# Nanobody substitutions against ribosomal protein uL22

## The starting design

The starting design is a 112-residue nanobody (VHH) modelled against large ribosomal subunit protein uL22 from an Elusimicrobiota bacterium. All structures here are computer-generated, and all binding effects are predicted from them rather than measured.

Target sequence: MQGKCDSRYLRHAPRKVAQVLKIIRGRTVSDAMQILGNTGKSCSDAIRKALASALANANGAKSPERFRVAQCYVNRGAFMKRMMPRARGSAAMFTRKTSHITVVVSDEHHTA

Starting nanobody: EVQLVESGGGLVQAGGSLRLSCVASGIGANTDYMAWYRQPPGNERDWVATIYGGSLNYADSVKGRFTVSRDNAKNTLYLQMNSLEPEDTATYYCWDMLYFIWGQGTLVTVSS

Structure prediction before any mutation:
Amino acid sequence: MQGKCDSRYLRHAPRKVAQVLKIIRGRTVSDAMQILGNTGKSCSDAIRKALASALANANGAKSPERFRVAQCYVNRGAFMKRMMPRARGSAAMFTRKTSHITVVVSDEHHTA
Amino acid sequence: EVQLVESGGGLVQAGGSLRLSCVASGIGANTDYMAWYRQPPGNERDWVATIYGGSLNYADSVKGRFTVSRDNAKNTLYLQMNSLEPEDTATYYCWDMLYFIWGQGTLVTVSS
């Protein structure tokens, strides 16, 4: 059984998300949830949600210890650009970083 | 602690409709990151549907017949079940993705 969650446009920097994904890659879902619950990082809540959704889609919610984080990665999402008027018609641009997270869980079988 | 209470189950004839409710309460309660499962008599719990933020996923066996919705002001998740078949007979549970908490279930019986 395998389950996947794609989470898009998370308001967290990709580098910080990647650091957390590195910690949980390959762990059982139950261990990963415990690790994420004990961190102080705000992106851990977003990752926990994605992991749990992938587990649910895999019909694994009753046995999270039987499923592992088979794959997880982050890609840089689209920048959200905003224009603010400034004096004499100039405009300032600023952006908000976003992340796209993909999480795949599996019940331990190697799929060749 | 999050607590989940399902309601709305009962006896319905095949082809009928029923709407289940799952009320979430307590610190950390949400209706954005949850799932519906069901346990047919004598069988294991099976995934029915997932809500993940604004995204909905359904098991193939219920697509087109079941619809998940929510009322965030009431912290209530709904499962609208249409065109019910005897195979839909089960105890239906809601599940919280953040805390891995189950409700106590509501029994749905579909008669011929």

Numbering runs sequentially along each chain, not by an antibody scheme. The binder's CDRs lie along the target helix spanning R48 to N57, with Y33 and Y52 meeting its K49. In CDR3, binder W95 rests on target A56 and A61, and F100 on target M33, L55 and P64. The binder's framework covers the adjoining target loop, N59 to K62.

Each variant is built on and compared with the best design so far, the incumbent.

## Y33N+N57D+W95D+L98Y

Binder Y33 and L98 lie against target K49, with L98's backbone hydrogen-bonded to target R48. Binder W95 covers target A56 and A61, and binder N57 grazes the target's own N57. These substitutions likely make a much looser binder than the incumbent. No reliable pose emerges. Aspartate seems a poor partner for two alanines, but the four changes cannot be separated.

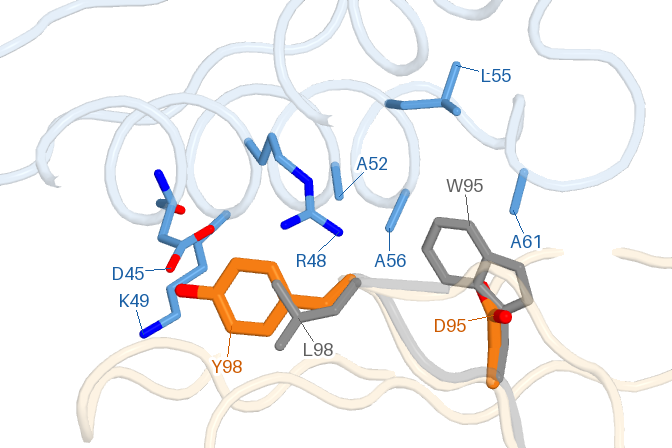
W95D and L98Y near target R48, K49, A56 and A61, with old side chains gray, new ones orange and target residues blue. Throughout, dashed lines are the polar contacts of just the one model drawn; some don't hold up in repeat predictions, and the text doesn't count them.

## G28S

Binder G28, in CDR1, has no lasting contact with the target. Our calculations indicate that G28S disfavors complex formation. The variant's placement is uncertain, and the contacts offer no explanation.

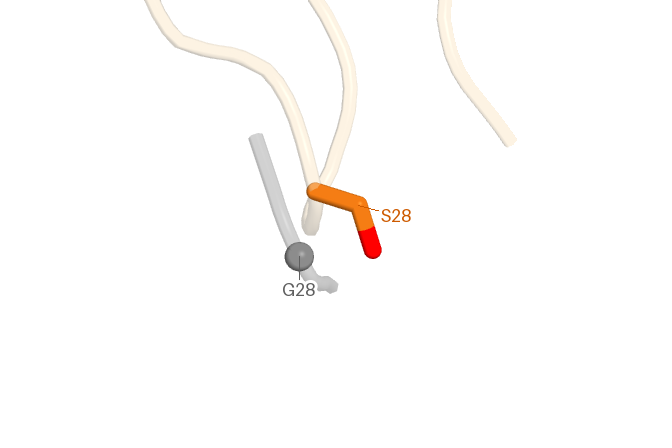
G28S, with no target residue near enough to draw.

## Y33I

The ring of binder Y33, in CDR1, lies against target K49. With Y33I in place, the modelled binder appears to underperform the incumbent by a wide margin, and it has no dependable pose. A flat ring may suit lysine's long carbon chain in a way that a shorter, branched side chain does not.

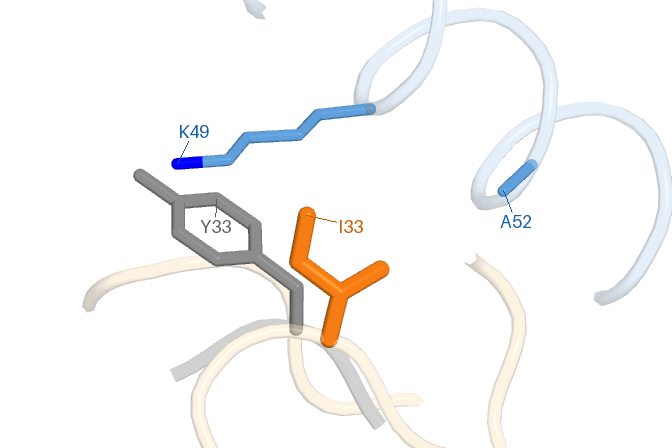
Y33I beside target K49 and A52.

## Y33F+Y52R+L98Y+F100V

Binder Y52, in CDR2, touches target C5, S7, K49, A50 and S53, hydrogen-bonding to S7 and the A50 backbone. Binder Y33 and L98 flank target K49, and F100 covers target M33, L55 and P64. For this variant, predicted affinity declines steeply, with no trustworthy pose. Arginine near a target lysine and a small valine on a nonpolar patch are both plausible causes.

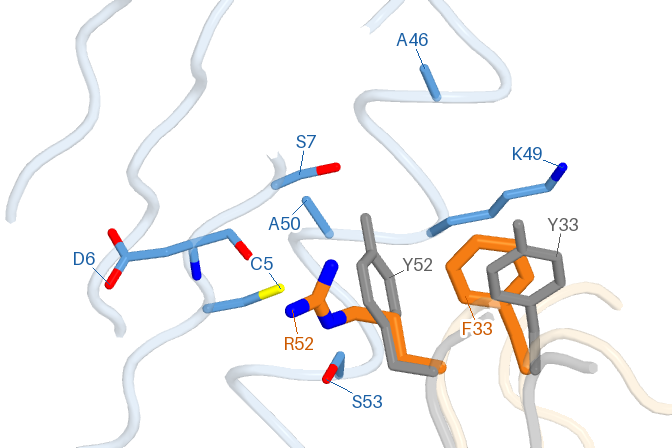
Y52R and Y33F near target C5, S7, K49, A50 and S53.

## N30S

Binder N30 is a CDR1 residue with no consistent target contact. N30S leaves the predicted hold on the target far looser than the incumbent's. The pose is unresolved, and no direct contact accounts for the loss. An effect on loop shape is possible.

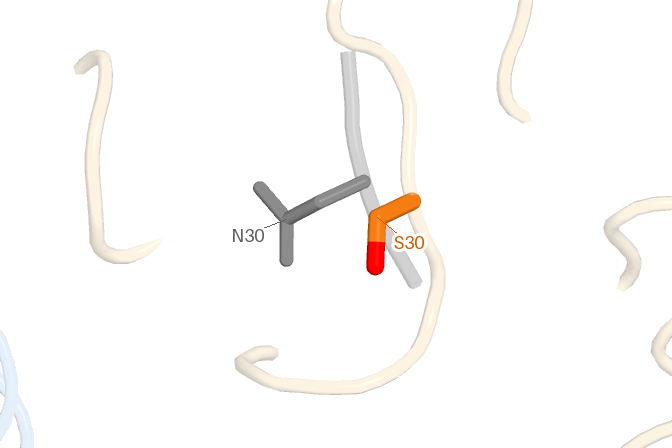
N30S, with no target residue within drawing range.

## Y33E

Here the binder tyrosine resting on target K49 becomes an acid. Y33E likely makes the binder much looser than the incumbent, and no credible pose is found. Glutamate could in principle pair with lysine, but together with Y33I, this suggests that the ring offers something that neither opposite charge nor hydrophobicity alone replaces.

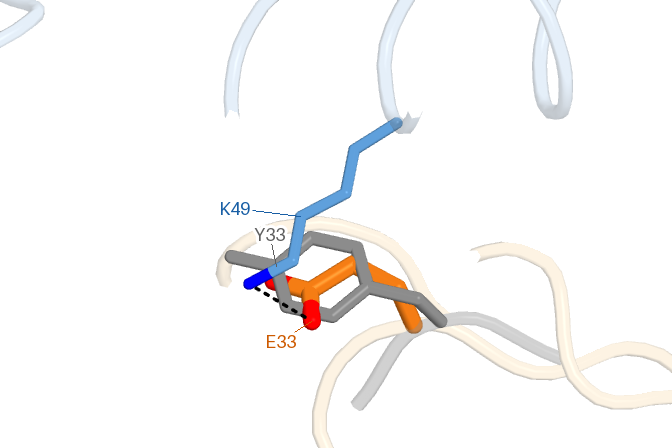
Y33E next to target K49.

## Y52W

Binder Y52 spans target C5, S7, K49, A50 and S53, and hydrogen-bonds to S7 and A50. Our calculations indicate that Y52W strongly disfavors complex formation. The variant cannot be placed with confidence. Tryptophan remains aromatic, but it is bulkier and lacks the hydroxyl, so both fit and hydrogen bonding may suffer.

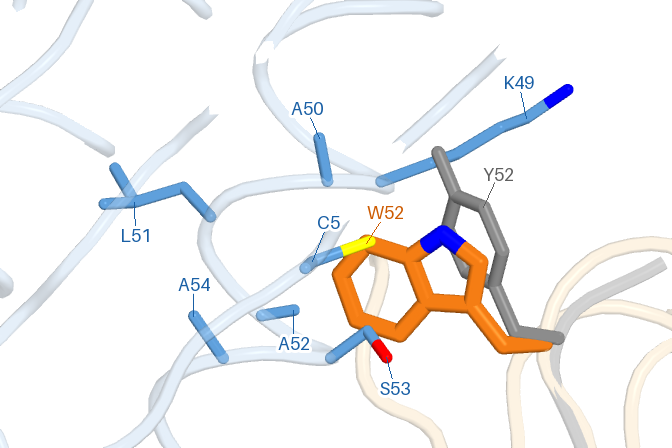
Y52W near target C5, K49, A50 and S53.

## Y33K+A35V+Y52A+F100V

Binder Y33 and Y52 share target K49, A35 brushes target A56, and F100 sits on target M33, L55 and P64. With these substitutions, the binder appears in the calculations to fall far short of the incumbent. No stable placement is predicted. Three rings vanish and a lysine is set beside target K49, any of which could contribute.

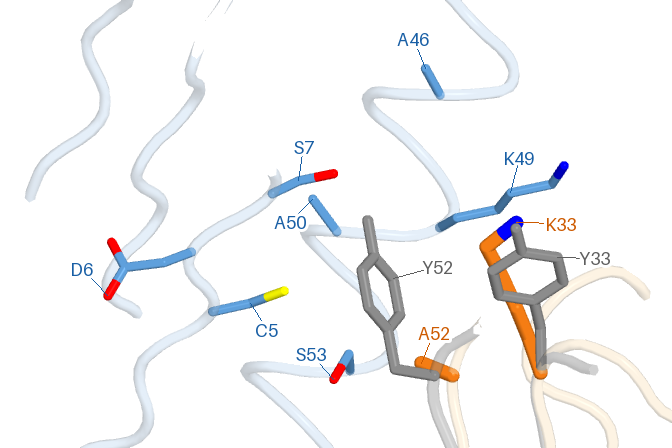
Y52A and Y33K near target S7, K49, A50 and S53.

## Y33F+Y52F+L98N+F100W

Binder Y33, Y52 and L98 all meet target K49, while F100 occupies the patch around target M33. For this variant, computed affinity declines, and the pose is doubtful. Keeping all three positions aromatic is evidently not enough in this combination, which also removes two hydroxyls and a nonpolar leucine.

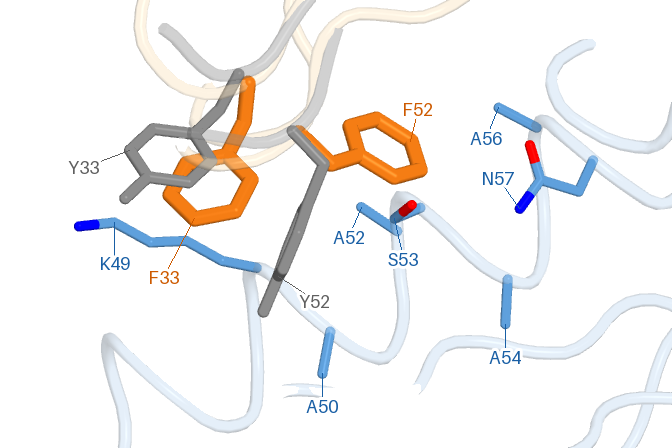
Y52F and Y33F near target K49, A50, A52 and S53.

## Y52F

This substitution removes only the hydroxyl of binder Y52, the residue hydrogen-bonded to target S7 and the A50 backbone. Y52F leaves the modelled hold looser than the incumbent's, with no well-defined pose. The hydroxyl therefore probably matters. The loss is smaller than with Y52W, suggesting that the ring's size counts too.

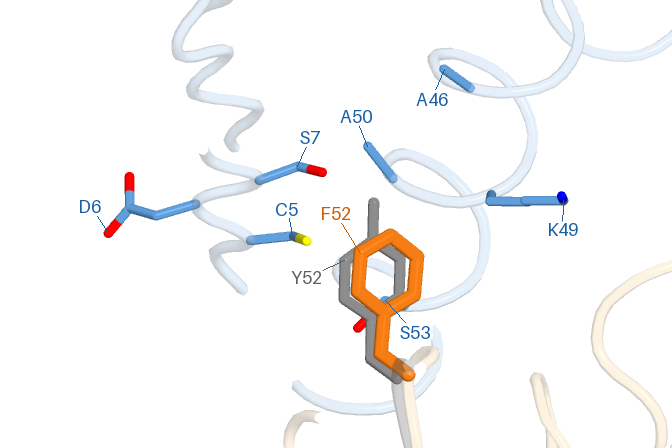
Y52F beside target C5, S7, K49, A50 and S53.

## N57Q

Binder N57, in CDR2, makes only glancing contact with target N57. N57Q likely makes a much tighter binder, and the variant becomes the incumbent.

The new glutamine merely skims target A56 and N59, but the whole pose shifts. Binder Y33 gains target A52, while Y52 now rests on target S53 and A56 and hydrogen-bonds to target N57. Binder W47 gives up target A56 and N59, including a backbone hydrogen bond to N59. The gain probably comes from this reseating, although the contacts do not show why one extra methylene causes it.

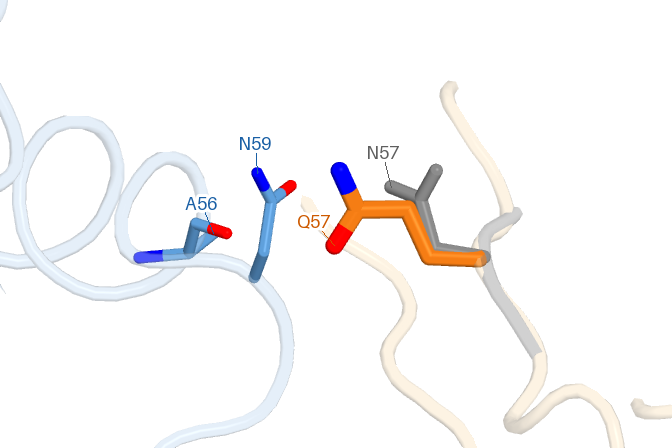
N57Q near target A56 and N59.

## T50I+Y52F+Y99F+F100N

In the incumbent, binder T50 grazes target A56, Y52 hydrogen-bonds to target N57, and Y99 leans on target R48. Binder F100 covers target V29, S30, M33, L55 and P64. Our calculations indicate that these substitutions heavily disfavor complex formation, and they yield no reliable pose. Losing Y52's hydroxyl and putting an amide on a largely nonpolar patch are likely liabilities, though neither is isolated here.

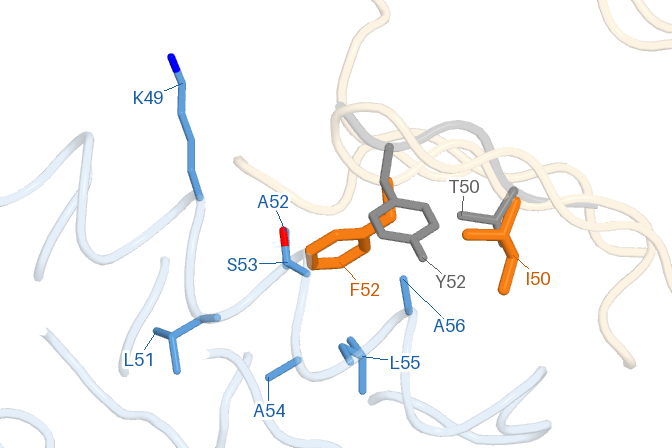
Y52F and T50I near target A52, S53 and A56.

## F100Q

Binder F100, in CDR3, nestles among target V29, S30, M33, L55 and P64. With F100Q in place, the binder is predicted to trail the incumbent badly, and its placement is uncertain. This mostly hydrophobic site probably needs a nonpolar ring, which a flexible, polar glutamine cannot imitate.

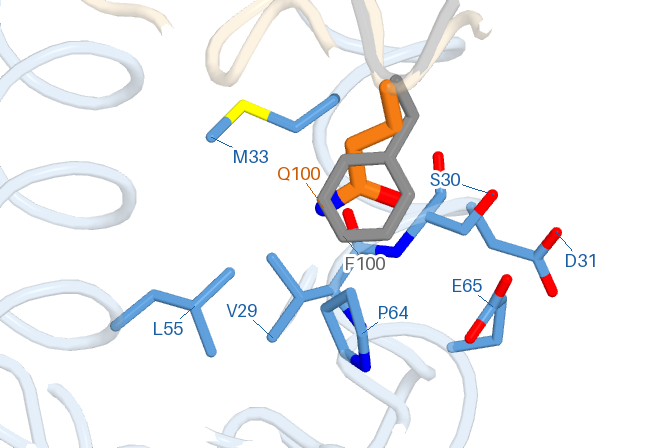
F100Q among target V29, S30, M33, L55 and P64.

## Y33N+T50I+Q57M+L98D

Binder Y33 touches target K49 and A52, T50 and Q57 lightly meet target A56, and L98 lies along target R48 and K49. For this variant, predicted affinity drops sharply, and no convincing pose remains. An aspartate near two basic residues does not rescue the combination. Lost packing at binder positions 33 and 98 may be responsible, but so may the other changes.

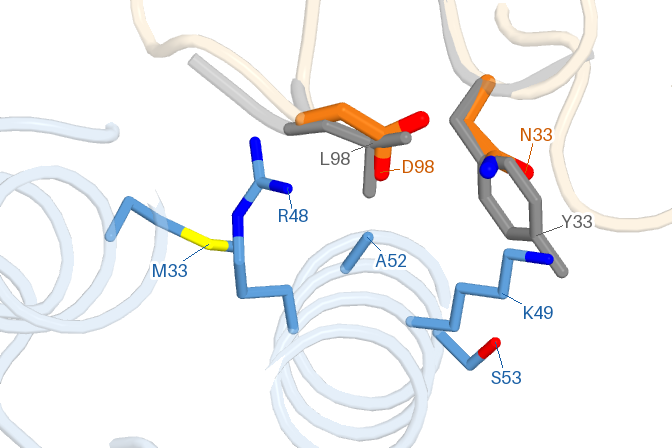
L98D and Y33N near target M33, R48, K49 and A52.

## G28S+T31V+L56I+Y99W

Binder G28 and T31 in CDR1 and L56 in CDR2 have no steady partners on the target, while Y99 in CDR3 leans on target R48. These substitutions leave the predicted hold tighter, and all four join N57Q in the new incumbent.

Binder W99 keeps target R48, extends to G37 and makes a backbone hydrogen bond with target Q34. The other three still make no lasting contact. A broader ring reaching across to the neighboring helix is an appealing explanation, but no variant tests Y99W alone. G28S was unfavorable by itself in the starting design, so it may be either tolerated or helpful here.

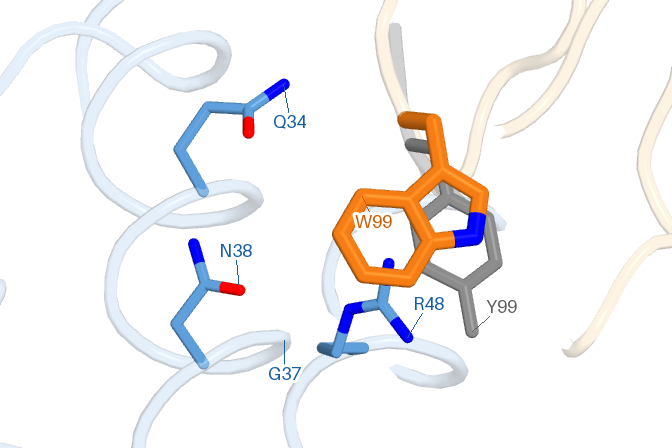
Y99W beside target Q34, G37, N38 and R48.

## W95V

Binder W95, at the base of CDR3, now rests on target L55 and P64. W95V likely makes a far looser binder than the incumbent, with no dependable pose. Valine is hydrophobic but probably too small to bridge these residues. The earlier variant containing W95D also lost this bulk, along with making other changes.

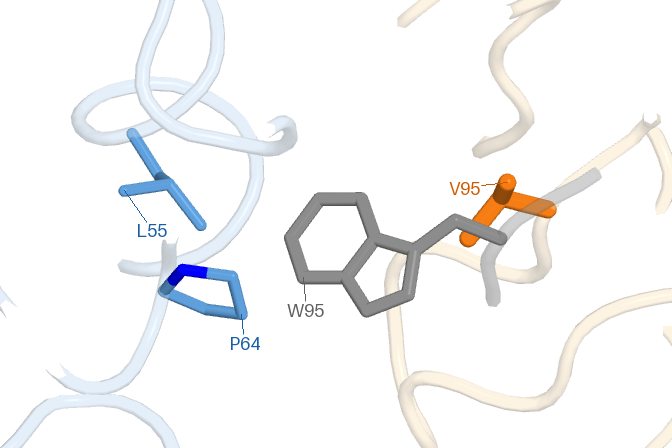
W95V beside target L55 and P64.

## Y33H+I56T+Q57N+F100W

Binder Y33 lies on target K49 and A52, I56 has no steady partner, and Q57 skims target A56, N57 and N59. Binder F100 contacts target V29, S30, M33, L55, P64 and E65. Our calculations indicate that this set strongly disfavors complex formation.

Binder H33 only grazes its partners, and the restored N57 makes no lasting contact. Binder W100 keeps its site, except for target E65, and adds a hydrogen bond to target S30. Elsewhere, binder W47 gains target K62 and L98 gains target K49. However, binder R45 loses its hydrogen bond to the target K62 backbone, D46 its salt bridge with K62, and W99 its hydrogen bond to target Q34. These losses and the thinner packing at position 33 plausibly outweigh the gains, but no single substitution can be blamed.

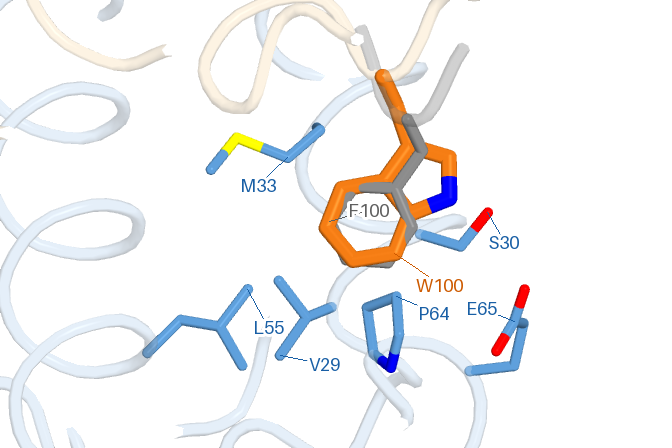
F100W among target V29, S30, M33, L55, P64 and E65.

## The resulting design

The best design overall is G28S+T31V+L56I+N57Q+Y99W. It is predicted to bind far better than the start, with a confidently modelled interface.

Final nanobody: EVQLVESGGGLVQAGGSLRLSCVASGISANVDYMAWYRQPPGNERDWVATIYGGSIQYADSVKGRFTVSRDNAKNTLYLQMNSLEPEDTATYYCWDMLWFIWGQGTLVTVSS

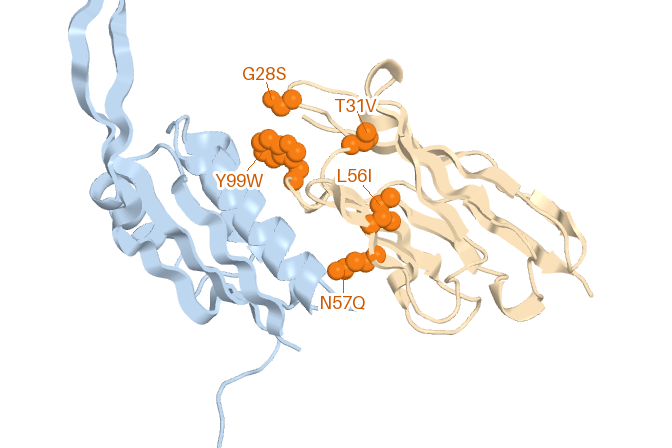
The whole final complex, with the target pale blue, the binder pale orange and side chains that differ from the start as orange spheres.

## What this target wants from a binder

The predictions favor large nonpolar side chains in CDR3. Binder F100 fills the site formed by target V29, M33, L55 and P64, and W95 covers L55 and P64 beside it. Binder M97 meets target A52, L55 and A56, and L98 meets target M33 and R48. Tryptophan at binder position 99 reaches target G37 and R48, though its benefit is seen only in combination.

Along the helix from target K49 to N57, the predictions favor tyrosines: binder Y33 for its ring, and Y52 apparently for both ring and hydroxyl. Glutamine at binder position 57 gives the clearest single gain, probably through the pose it permits.

The framework supplies polar anchors in the final model. Binder Y37 hydrogen-bonds to the target A61 backbone, D46 pairs with target K62, and R45 engages the K62 backbone and E65. None of these is tested by substitution.

The predictions argue against shrinking W95, making F100 polar, replacing either Y33 or Y52, and trading packing for an acid simply because a target lysine is near. They also advise care away from the interface, since N30S carries a large predicted cost in the starting design without any steady target contact at that position.